Binder edits against a Microbacterium winged helix-turn-helix protein

The target was a winged helix-turn-helix domain-containing protein from Microbacterium.

Target sequence: MPVYAVPSLSPEVERAINVLGANAARLAVLGFIARHPGSLVSEIAEGTGLAVGTVKIHVSALTALEVLDPDPAVSVPYADRRGRHTRYTARVDALTAHYRDLGKLLGLTK

Starting minibinder sequence: MSKLEVDALIDVAVEAVAEVAAEYGGASFSDVRRVAERLGVSAEEVREWLDSDRDPEDEEYREAYYRFLEERGDEAVEAAKEVLQ

In silico complex, binder last:
């Protein structure tokens, strides 16, 4: 039986899908943070109606995808972060670039 | 381990997967569950955590998280590397 090929997308497009096209919960989390810079996980959970564990999955993934700026930064040693609650801000420049990459794929340059 | 400590240890697994998964487009729940299981947490405990309303700013919870990060963080990262390869 032949195995059907899965289309190969560029790494830029695949990353944009993981940011913007992964699922509704991730997009809701991202949208809340974009409108409420410096949000705590508890504030995001309340604002989106999502469980805290679910929010933590998504903010962790979005931080790894470099579309959120945690404060304090992940590069700060944990001993120096221990007395602070992490607040998240969306990187609008990164989101804009991902949106443009998807637009290019879809031919939305008109 | 207490329920609070279990939840904190799952958070350490989330951090480890996120660190390793940066080149793979971020953490997934399946990867977090697999890493947490390697740290001794049951799949049911991870599912309960996913839907939990554990206060992430609670001081007792945060202290457990940072203690586990210090004590088991390297183990979690190694588990994440195995899960994600």
């Amino acid at each position: 039986m032949p195995v059907y090929a899965v289309p190969s997308l560029s790494p830029e497009v695949e990353r944009a899908i993981n940011v913007l096209g992964a699922n509704a919960a991730r997009l809701a989390v991202l949208g809340f943070i974009a409108r409420h810079p410096g949000s705590l996980v508890s504030e995001i959970a309340e604002g989106t109606g999502l469980a805290v564990g679910t929010v933590k999955i998504h903010v962790s993934a979005l931080t790894a995808l470099e579309v959120l700026d945690p404060d304090p930064a992940v590069s700060v040693p944990y001993a120096d972060r221990r007395g602070r609650h992490t607040r998240y801000t969306a990187r609008v420049d990164a989101l804009t670039a991902h949106y443009r990459d998807l637009g290019k794929l879809l031919g939305l340059t008109k | 381990m207490s329920k609070l400590e279990v939840d904190a240890l799952i958070d350490v697994a989330v951090e480890a997967v996120a660190e390793v998964a940066a080149e793979y487009g971020g953490a997934s729940f399946s990867d977090v569950r697999r890493v947490a299981e390697r740290l001794g947490v049951s799949a049911e405990e991870v599912r309960e955590w996913l839907d939990s309303d554990r206060d992430p700013e609670d001081e007792e919870y945060r202290e457990a998280y940072y203690r586990f990060l210090e004590e088991r963080g390297d183990e979690a990262v190694e588990a994440a590397k195995e899960v994600l390869q």

All structures and binding changes came from a model's predictions of each variant's interface, and none was measured.

Step 1 made the edits p.Asp11Tyr and p.Glu63Ala in the starting binder, which served as the template. The model said they greatly weakened the interface. Binder Asp11, in helix 1, had formed a salt bridge with target Lys56, while Glu63, in helix 4, had only grazed target Arg82. The variant could not be placed reliably, perhaps because it had lost negative charge facing these basic residues.

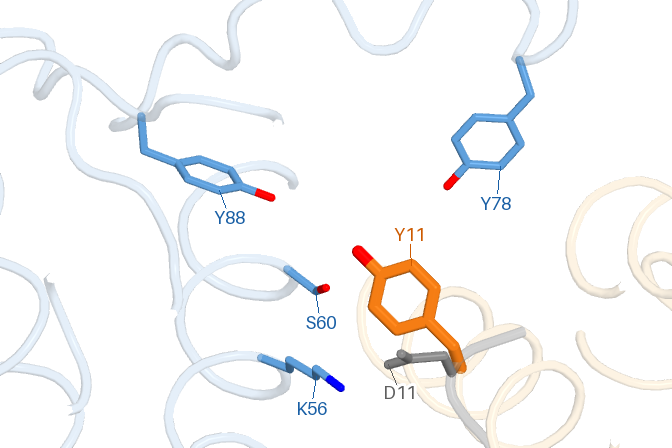
The edit p.Asp11Tyr, with the old side chain gray, the new one orange, and target Lys56, Ser60, Tyr78 and Tyr88 blue. These views use one predicted model apiece and draw its polar contacts as dashes; only those that persist from model to model count as bonds in the text.

Step 2 introduced p.Leu50Ile and p.Glu70Arg. Predicted affinity was sharply reduced. Binder Leu50, in helix 3, had rested against target Gly53 and Thr54, whereas binder Glu70 had no lasting contact. No dependable pose emerged. Isoleucine branches closer to the backbone and may have fitted poorly there, though the charge reversal could also have mattered.

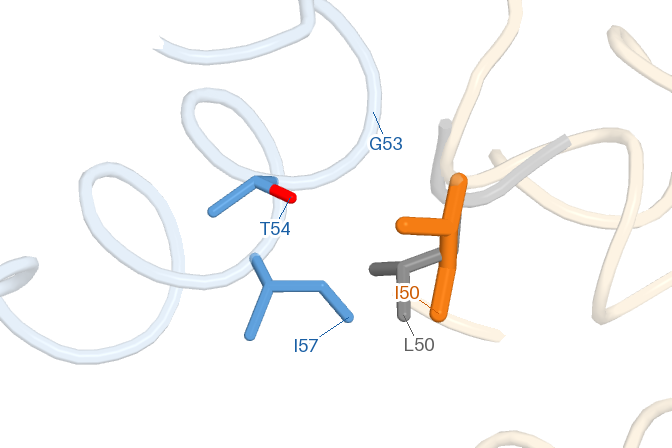
The edit p.Leu50Ile, overlaid on the template's pose, with target Gly53, Thr54 and Ile57.

Step 3 combined p.Val14Ile, p.Ala18Gly and p.Glu57Ala. Modelled binding was much weaker. In helix 1, binder Val14 had touched target Ile57 and binder Ala18 had touched target Ser60, while the binder's loop residue Glu57 lay against target Leu40 and His85. Glycine tends to destabilize helices, but with the new pose uncertain, no single edit could be blamed.

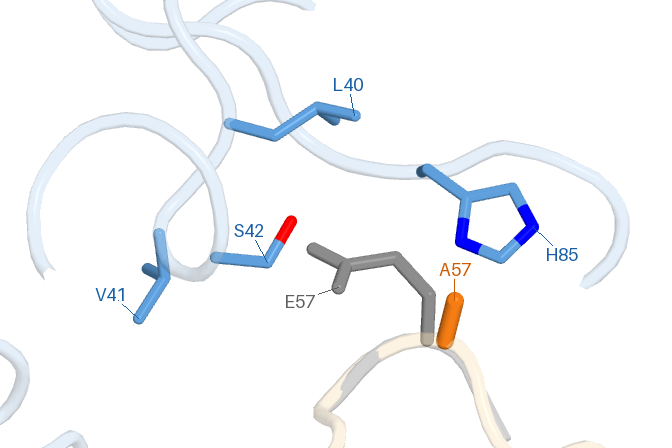
The edit p.Glu57Ala, overlaid on the template's pose, with target Leu40, Val41, Ser42 and His85.

Step 4 made p.Val6Gln, p.Pro56Asp and p.Glu70Asp. According to the model, they strengthened the interface. In the binder's loop, Pro56 had leaned on target Val41, Ser42 and Val52; Asp56 instead formed a salt bridge with target Lys56. Binder positions 6 and 70 had no stable contact before or after, so the new charge pair was the likeliest cause, although it was not tested alone. Elsewhere, binder Phe29 met target Ile57, and the backbones of binder Ala27 and Leu50 gained hydrogen bonds to target Arg26 and Gly53, respectively. Binder Asp11 lost its packing against target Lys56. This variant became the template.

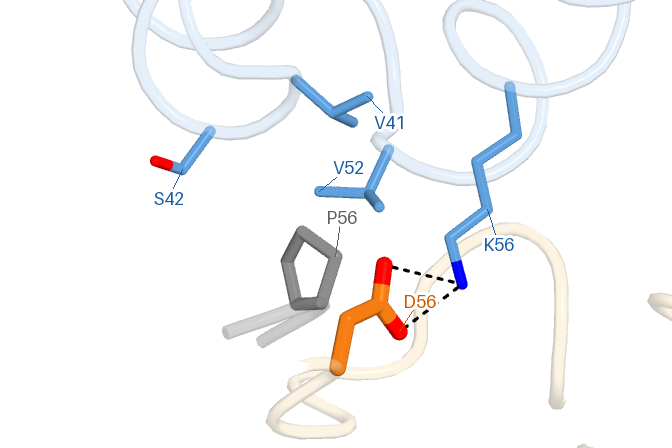
The edit p.Pro56Asp, with target Val41, Ser42, Val52 and Lys56.

Step 5 tried p.Val14Ile and p.Ala22Met. Computed affinity fell steeply. Binder Val14 and Ala22 had sat against target Ile57 and Ala64, respectively. Both replacements were larger and might have crowded helix 1 against the target, but there was no trustworthy pose to confirm it.

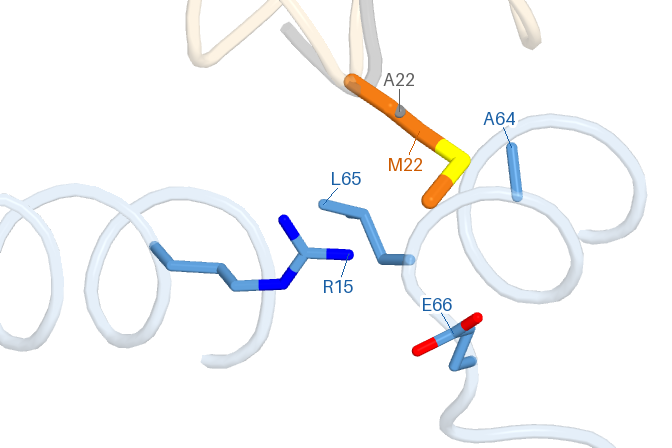
The edit p.Ala22Met, overlaid on the template's pose, with target Arg15, Ala64, Leu65 and Glu66.

Step 6 brought in p.Glu15Tyr, p.Trp49Leu and p.Glu57His. Binding was predicted to be far weaker. Binder Glu15 and Glu57 had hydrogen-bonded to target Ser60 and His85, respectively, and binder Trp49 had covered target Gly53, Lys56 and Ile57. The variant's placement was uncertain. Leucine probably could not replace the broad indole ring, though either polar contact might also have mattered.

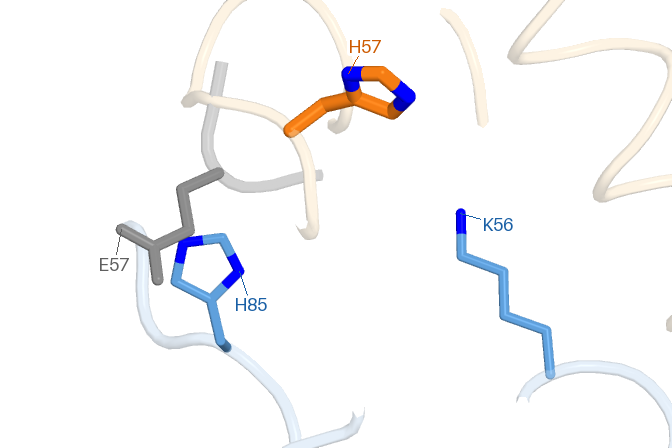
The edit p.Glu57His, with target Lys56 and His85.

Step 7 paired p.Val14Ile with p.Ala21Leu. The model indicated a severely weakened interface. Binder Leu21 reached target Ala64, where alanine had only brushed target Asn18, but the pose shifted and Ile14 lost valine's contact with target Ile57. Binder Glu15 and Ala18 let go of target Ser60, and binder Ala27 of target Arg26. Gains elsewhere, including hydrogen bonds from binder Leu50 to target Thr54, apparently did not compensate.

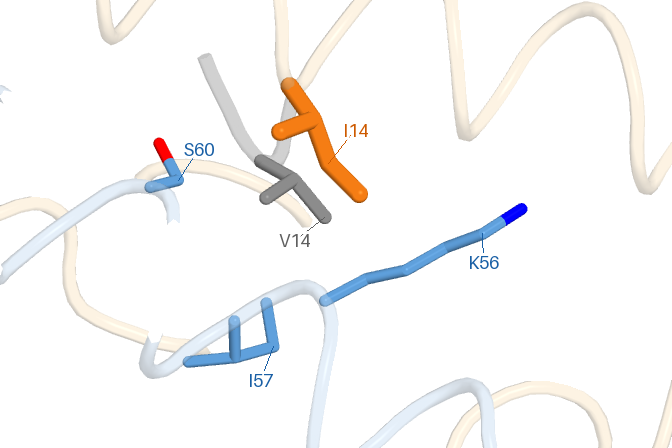
The edit p.Val14Ile, with target Lys56, Ile57 and Ser60.

Step 8 introduced p.Val14Trp and p.Glu63Trp. Expected affinity was reduced. Binder Trp14 traded target Ile57 for packing and hydrogen bonds with Lys56 and Ser60, while binder Trp63 found no regular partner. The pose again moved, separating binder Glu15 and Ala18 from target Ser60. The loss was smaller than in the variants carrying Ile14, so bulk at this position was unlikely to be the whole explanation.

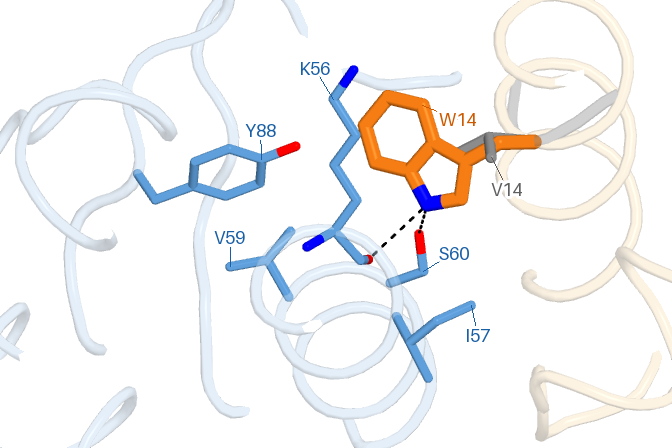
The edit p.Val14Trp, with the old binder overlaid on the new pose, near target Lys56, Ile57 and Ser60.

Step 9 changed helix 4 with p.Tyr61Asp, p.Glu63Asp and p.Tyr66Trp. Computed binding was much weaker. Binder Asp61 lost tyrosine's faint contact with target Lys56, whereas Asp63 gained a hydrogen bond to target Tyr78 and a salt bridge with target Arg82. Binder Trp66 stayed against target Tyr78 and Arg81 but lacked tyrosine's hydrogen bond to the latter. That loss, along with the broken backbone bond between binder Leu50 and target Gly53, may have outweighed the gains.

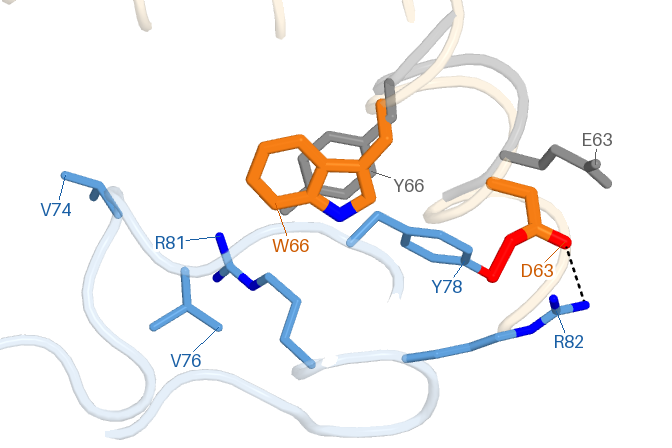
The edits p.Tyr66Trp and p.Glu63Asp, with target Tyr78, Arg81 and Arg82.

Step 10 made p.Phe29Gln and p.Glu59Arg. In the model, they weakened the interface substantially. Binder Phe29, in helix 2, had pressed against target Ile57, which the polar glutamine scarcely reached. Binder Arg59 lost glutamate's light contacts with target Tyr78, Arg82 and Gly83, possibly through charge repulsion. Binder Leu50 also came away from target Gly53 and Thr54.

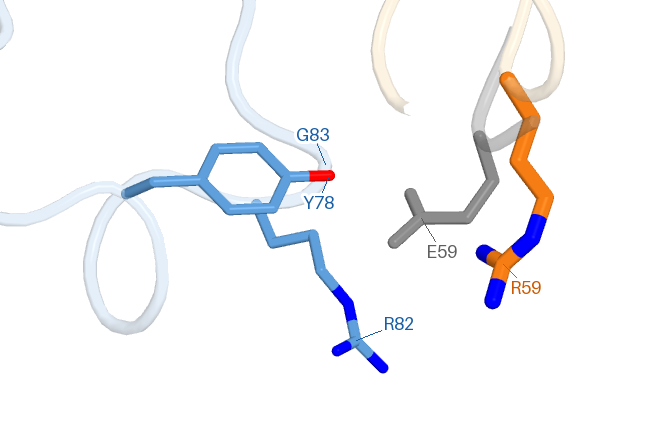
The edit p.Glu59Arg, with target Tyr78, Arg82 and Gly83.

Step 11 tested p.Trp49His and p.Leu50His. Predicted affinity dropped heavily. Together, binder Trp49 and Leu50 had covered target Gly53, Thr54, Lys56 and Ile57. The model found no convincing arrangement for the variant, suggesting that the more polar histidines were poor substitutes for this hydrophobic pair.

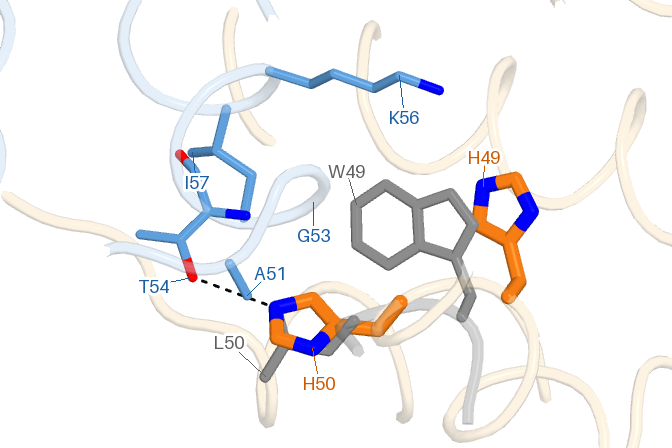
The edits p.Leu50His and p.Trp49His, with target Gly53, Thr54, Lys56 and Ile57.

Step 12 altered the loop after helix 3 with p.Asp53Asn and p.Arg54Phe. Modelled binding was stronger. Neither old residue had held a consistent contact. Binder Asn53 now hydrogen-bonded to the backbone of target Val52, and Phe54 lay against target Val52 and Lys56. An amide can donate a hydrogen bond where aspartate cannot, and a phenyl ring suits valine and the carbon chain of lysine, so either edit could have helped. Binder Leu50 moved its backbone bonding from target Gly53 to Thr54 and reached target Ile57, while binder Val32 left that isoleucine and binder Ala27 lost its bond to target Arg26. Both edits were carried into the new template.

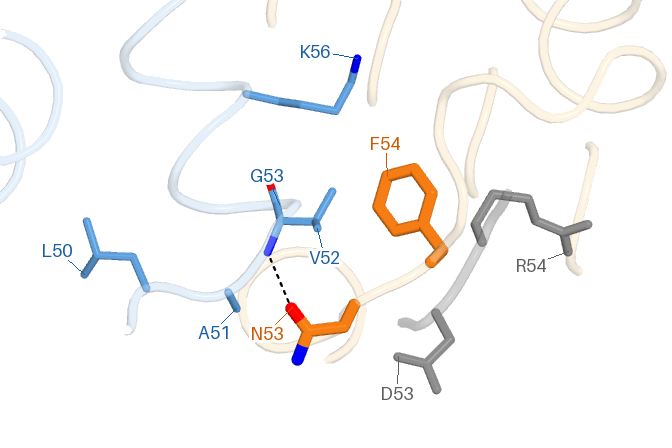
The edits p.Arg54Phe and p.Asp53Asn, with target Ala51, Val52, Gly53 and Lys56.

Step 13 introduced p.Leu50Pro and p.Glu63Leu. The model said the interface was greatly weakened. Binder Leu50 had bonded through its backbone to target Thr54, and binder Glu63 had formed a salt bridge with target Arg82. No reliable pose remained. Proline may have distorted helix 3, and leucine could not preserve the charge pair.

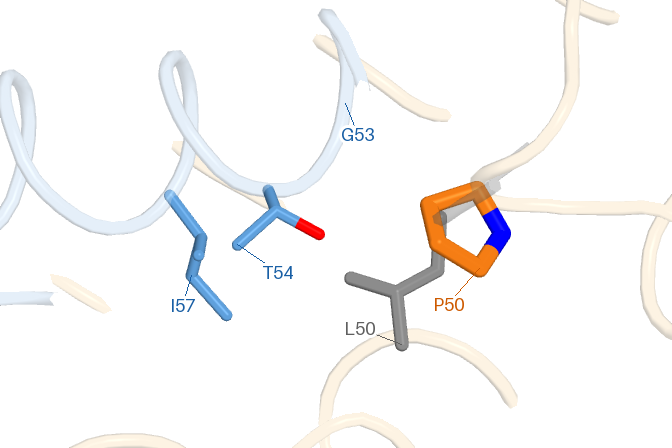
The edit p.Leu50Pro, with target Gly53, Thr54 and Ile57.

Step 14 combined p.Asp51Lys, p.Asn53Glu and p.Asp56Gln. Computed affinity was much reduced. Binder position 51 still only skimmed target Ala51, but Glu53 lost the hydrogen bond to target Val52, and neutral Gln56 touched target Lys56 without a salt bridge. Binder Leu50 also lost its bonds to target Thr54. A new salt bridge from binder Glu15 to target Lys56 seemingly could not offset these losses.

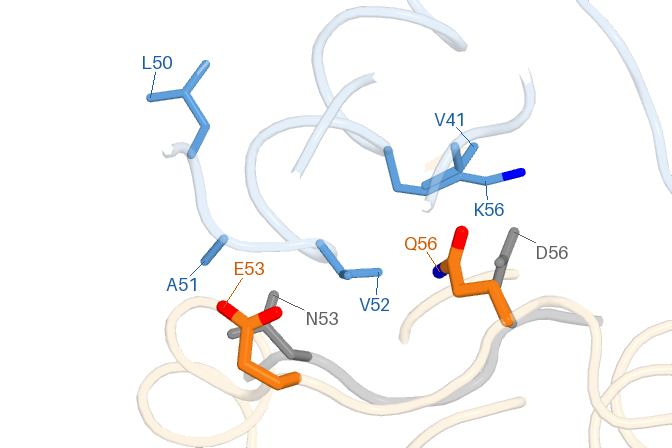
The edits p.Asp56Gln and p.Asn53Glu, with target Val41, Ala51, Val52 and Lys56.

Step 15 tried p.Ala21Tyr, p.Asp56Phe and p.Glu57Gln. Binding was expected to be far weaker. Binder Ala21 had been marginal to the interface, while Asp56 had paired with target Lys56 and Glu57 had rested on target His85. The variant could not be positioned with confidence; removing these loop acids was one plausible reason.

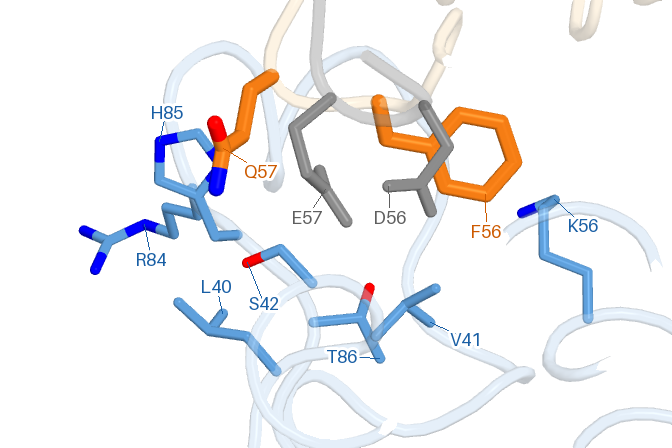
The edits p.Asp56Phe and p.Glu57Gln, overlaid on the template's pose, with target Val41, Lys56 and His85.

Step 16 made p.Glu15Ala, p.Asp56Met and p.Glu57Thr. The model reported a large weakening of the interface. The edits removed the binder carboxylates that had bonded to target Ser60 and Lys56 and lain beside target His85. The pose was unresolved, and methionine's hydrophobic chain presumably could not stand in for a charge.

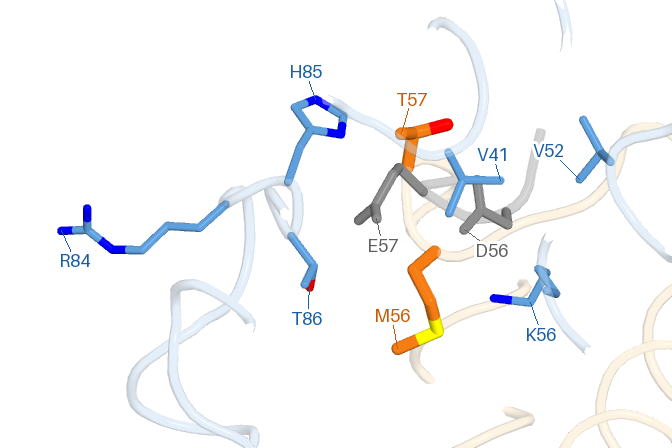
The edits p.Glu57Thr and p.Asp56Met, overlaid on the template's pose, with target Val52, Lys56 and His85.

Step 17 brought in p.Asp11Glu, p.Asp56Leu and p.Glu59Arg. Predicted affinity declined sharply. Binder Asp11 and Asp56 had both paired with target Lys56, and binder Glu59 had hydrogen-bonded to target Tyr78 and the Gly83 backbone. No credible pose formed. Position 11 kept its charge, but the other edits made the binder more positive, which probably suited this basic surface poorly.

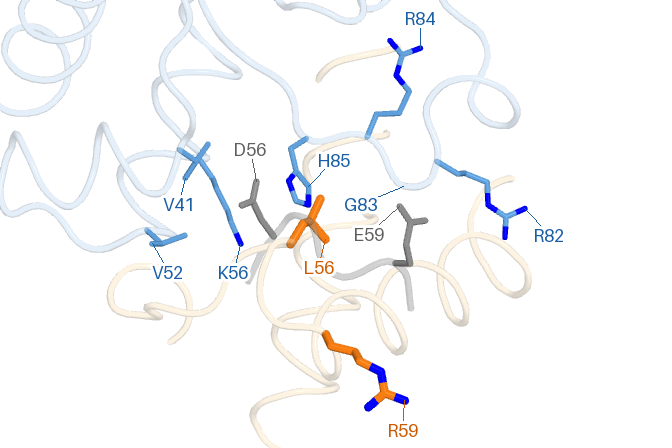
The edits p.Asp56Leu and p.Glu59Arg, with target Val52, Lys56, Arg82 and Gly83.

Step 18 tested p.Asn53Tyr, p.Glu59Gln and p.Tyr66Phe. Modelled binding was much weaker. Binder Tyr53 bonded to the backbone of target Gly49 and Leu50 instead of Val52. Binder Gln59 lost the hydrogen bonds to target Tyr78 and Gly83, and Phe66 kept its packing but, lacking a hydroxyl, lost the bond to target Arg81. Binder Ala22 and Ser52 also lost backbone bonds, to target Arg15 and Gly53. The polar losses together may have explained the result.

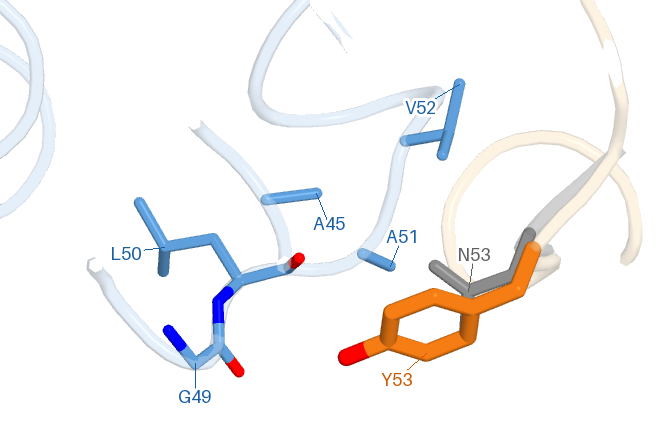
The edit p.Asn53Tyr, with target Gly49, Leu50, Ala51 and Val52.

Step 19 combined p.Trp49Leu, p.Leu50Asn and p.Asn53Phe. Expected affinity was greatly reduced. Binder Trp49 and Leu50 had both contacted target Ile57, and binder Asn53 had bonded to target Val52. The model could not settle on a pose, plausibly because hydrophobic cover and a hydrogen-bonding side chain were removed together.

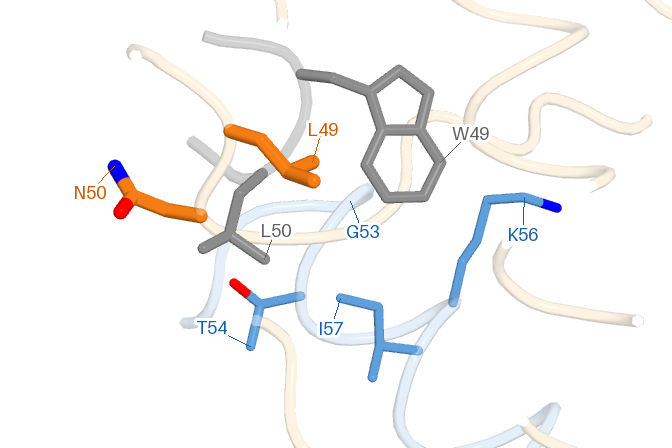
The edits p.Leu50Asn and p.Trp49Leu, overlaid on the template's pose, with target Gly53, Thr54, Lys56 and Ile57.

The best design was the template from step 12, carrying p.Val6Gln, p.Asp53Asn, p.Arg54Phe, p.Pro56Asp and p.Glu70Asp. It was predicted to bind far better than the starting binder, and its interface was modelled with confidence.

Final sequence: MSKLEQDALIDVAVEAVAEVAAEYGGASFSDVRRVAERLGVSAEEVREWLDSNFDDEDEEYREAYYRFLDERGDEAVEAAKEVLQ

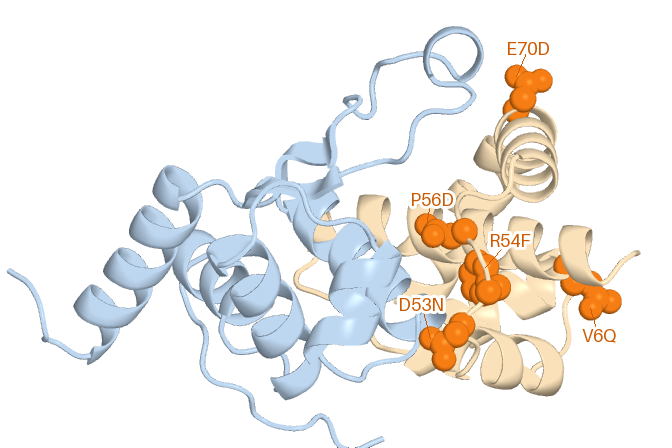
The whole final complex, with the target pale blue, the binder pale orange, and side chains that differ from the start as orange spheres.

The predictions favored a binder that combined hydrophobic cover of the target helix around Gly53 and Ile57 with acids facing the target's basic residues. Binder Trp49 and Leu50 supplied much of that cover, joined by Val14 and Phe29, while binder Asp11 and Asp56 formed salt bridges with target Lys56. Both improvements included edits in the loop after helix 3. There the preferred combination was an amide at position 53 for the backbone of target Val52, an aromatic ring at 54 and aspartate at 56, with binder Ser52 adding backbone hydrogen bonds.

Along helix 1, the predictions favored keeping Glu15 to bond with target Ser60, and small alanines at 18 and 22 against target Ser60, Ala64 and Leu65. Toward the binder's other end, they favored Glu57 beside target His85, Glu59 and Glu63 for target Tyr78, Arg82 and Gly83, and a hydroxyl-bearing Tyr66 for target Arg81. Binder Arg62 bonded to the target backbone there but was never varied.

The changes to avoid, on these predictions, were neutralizing binder Asp56, replacing Trp49 or Leu50, enlarging Val14, and putting arginine at position 59. Even conservative swaps appeared in much poorer variants, and new contacts often accompanied a worse prediction when established ones were lost. Because every step changed several residues, these preferences remained inferences from combinations of edits.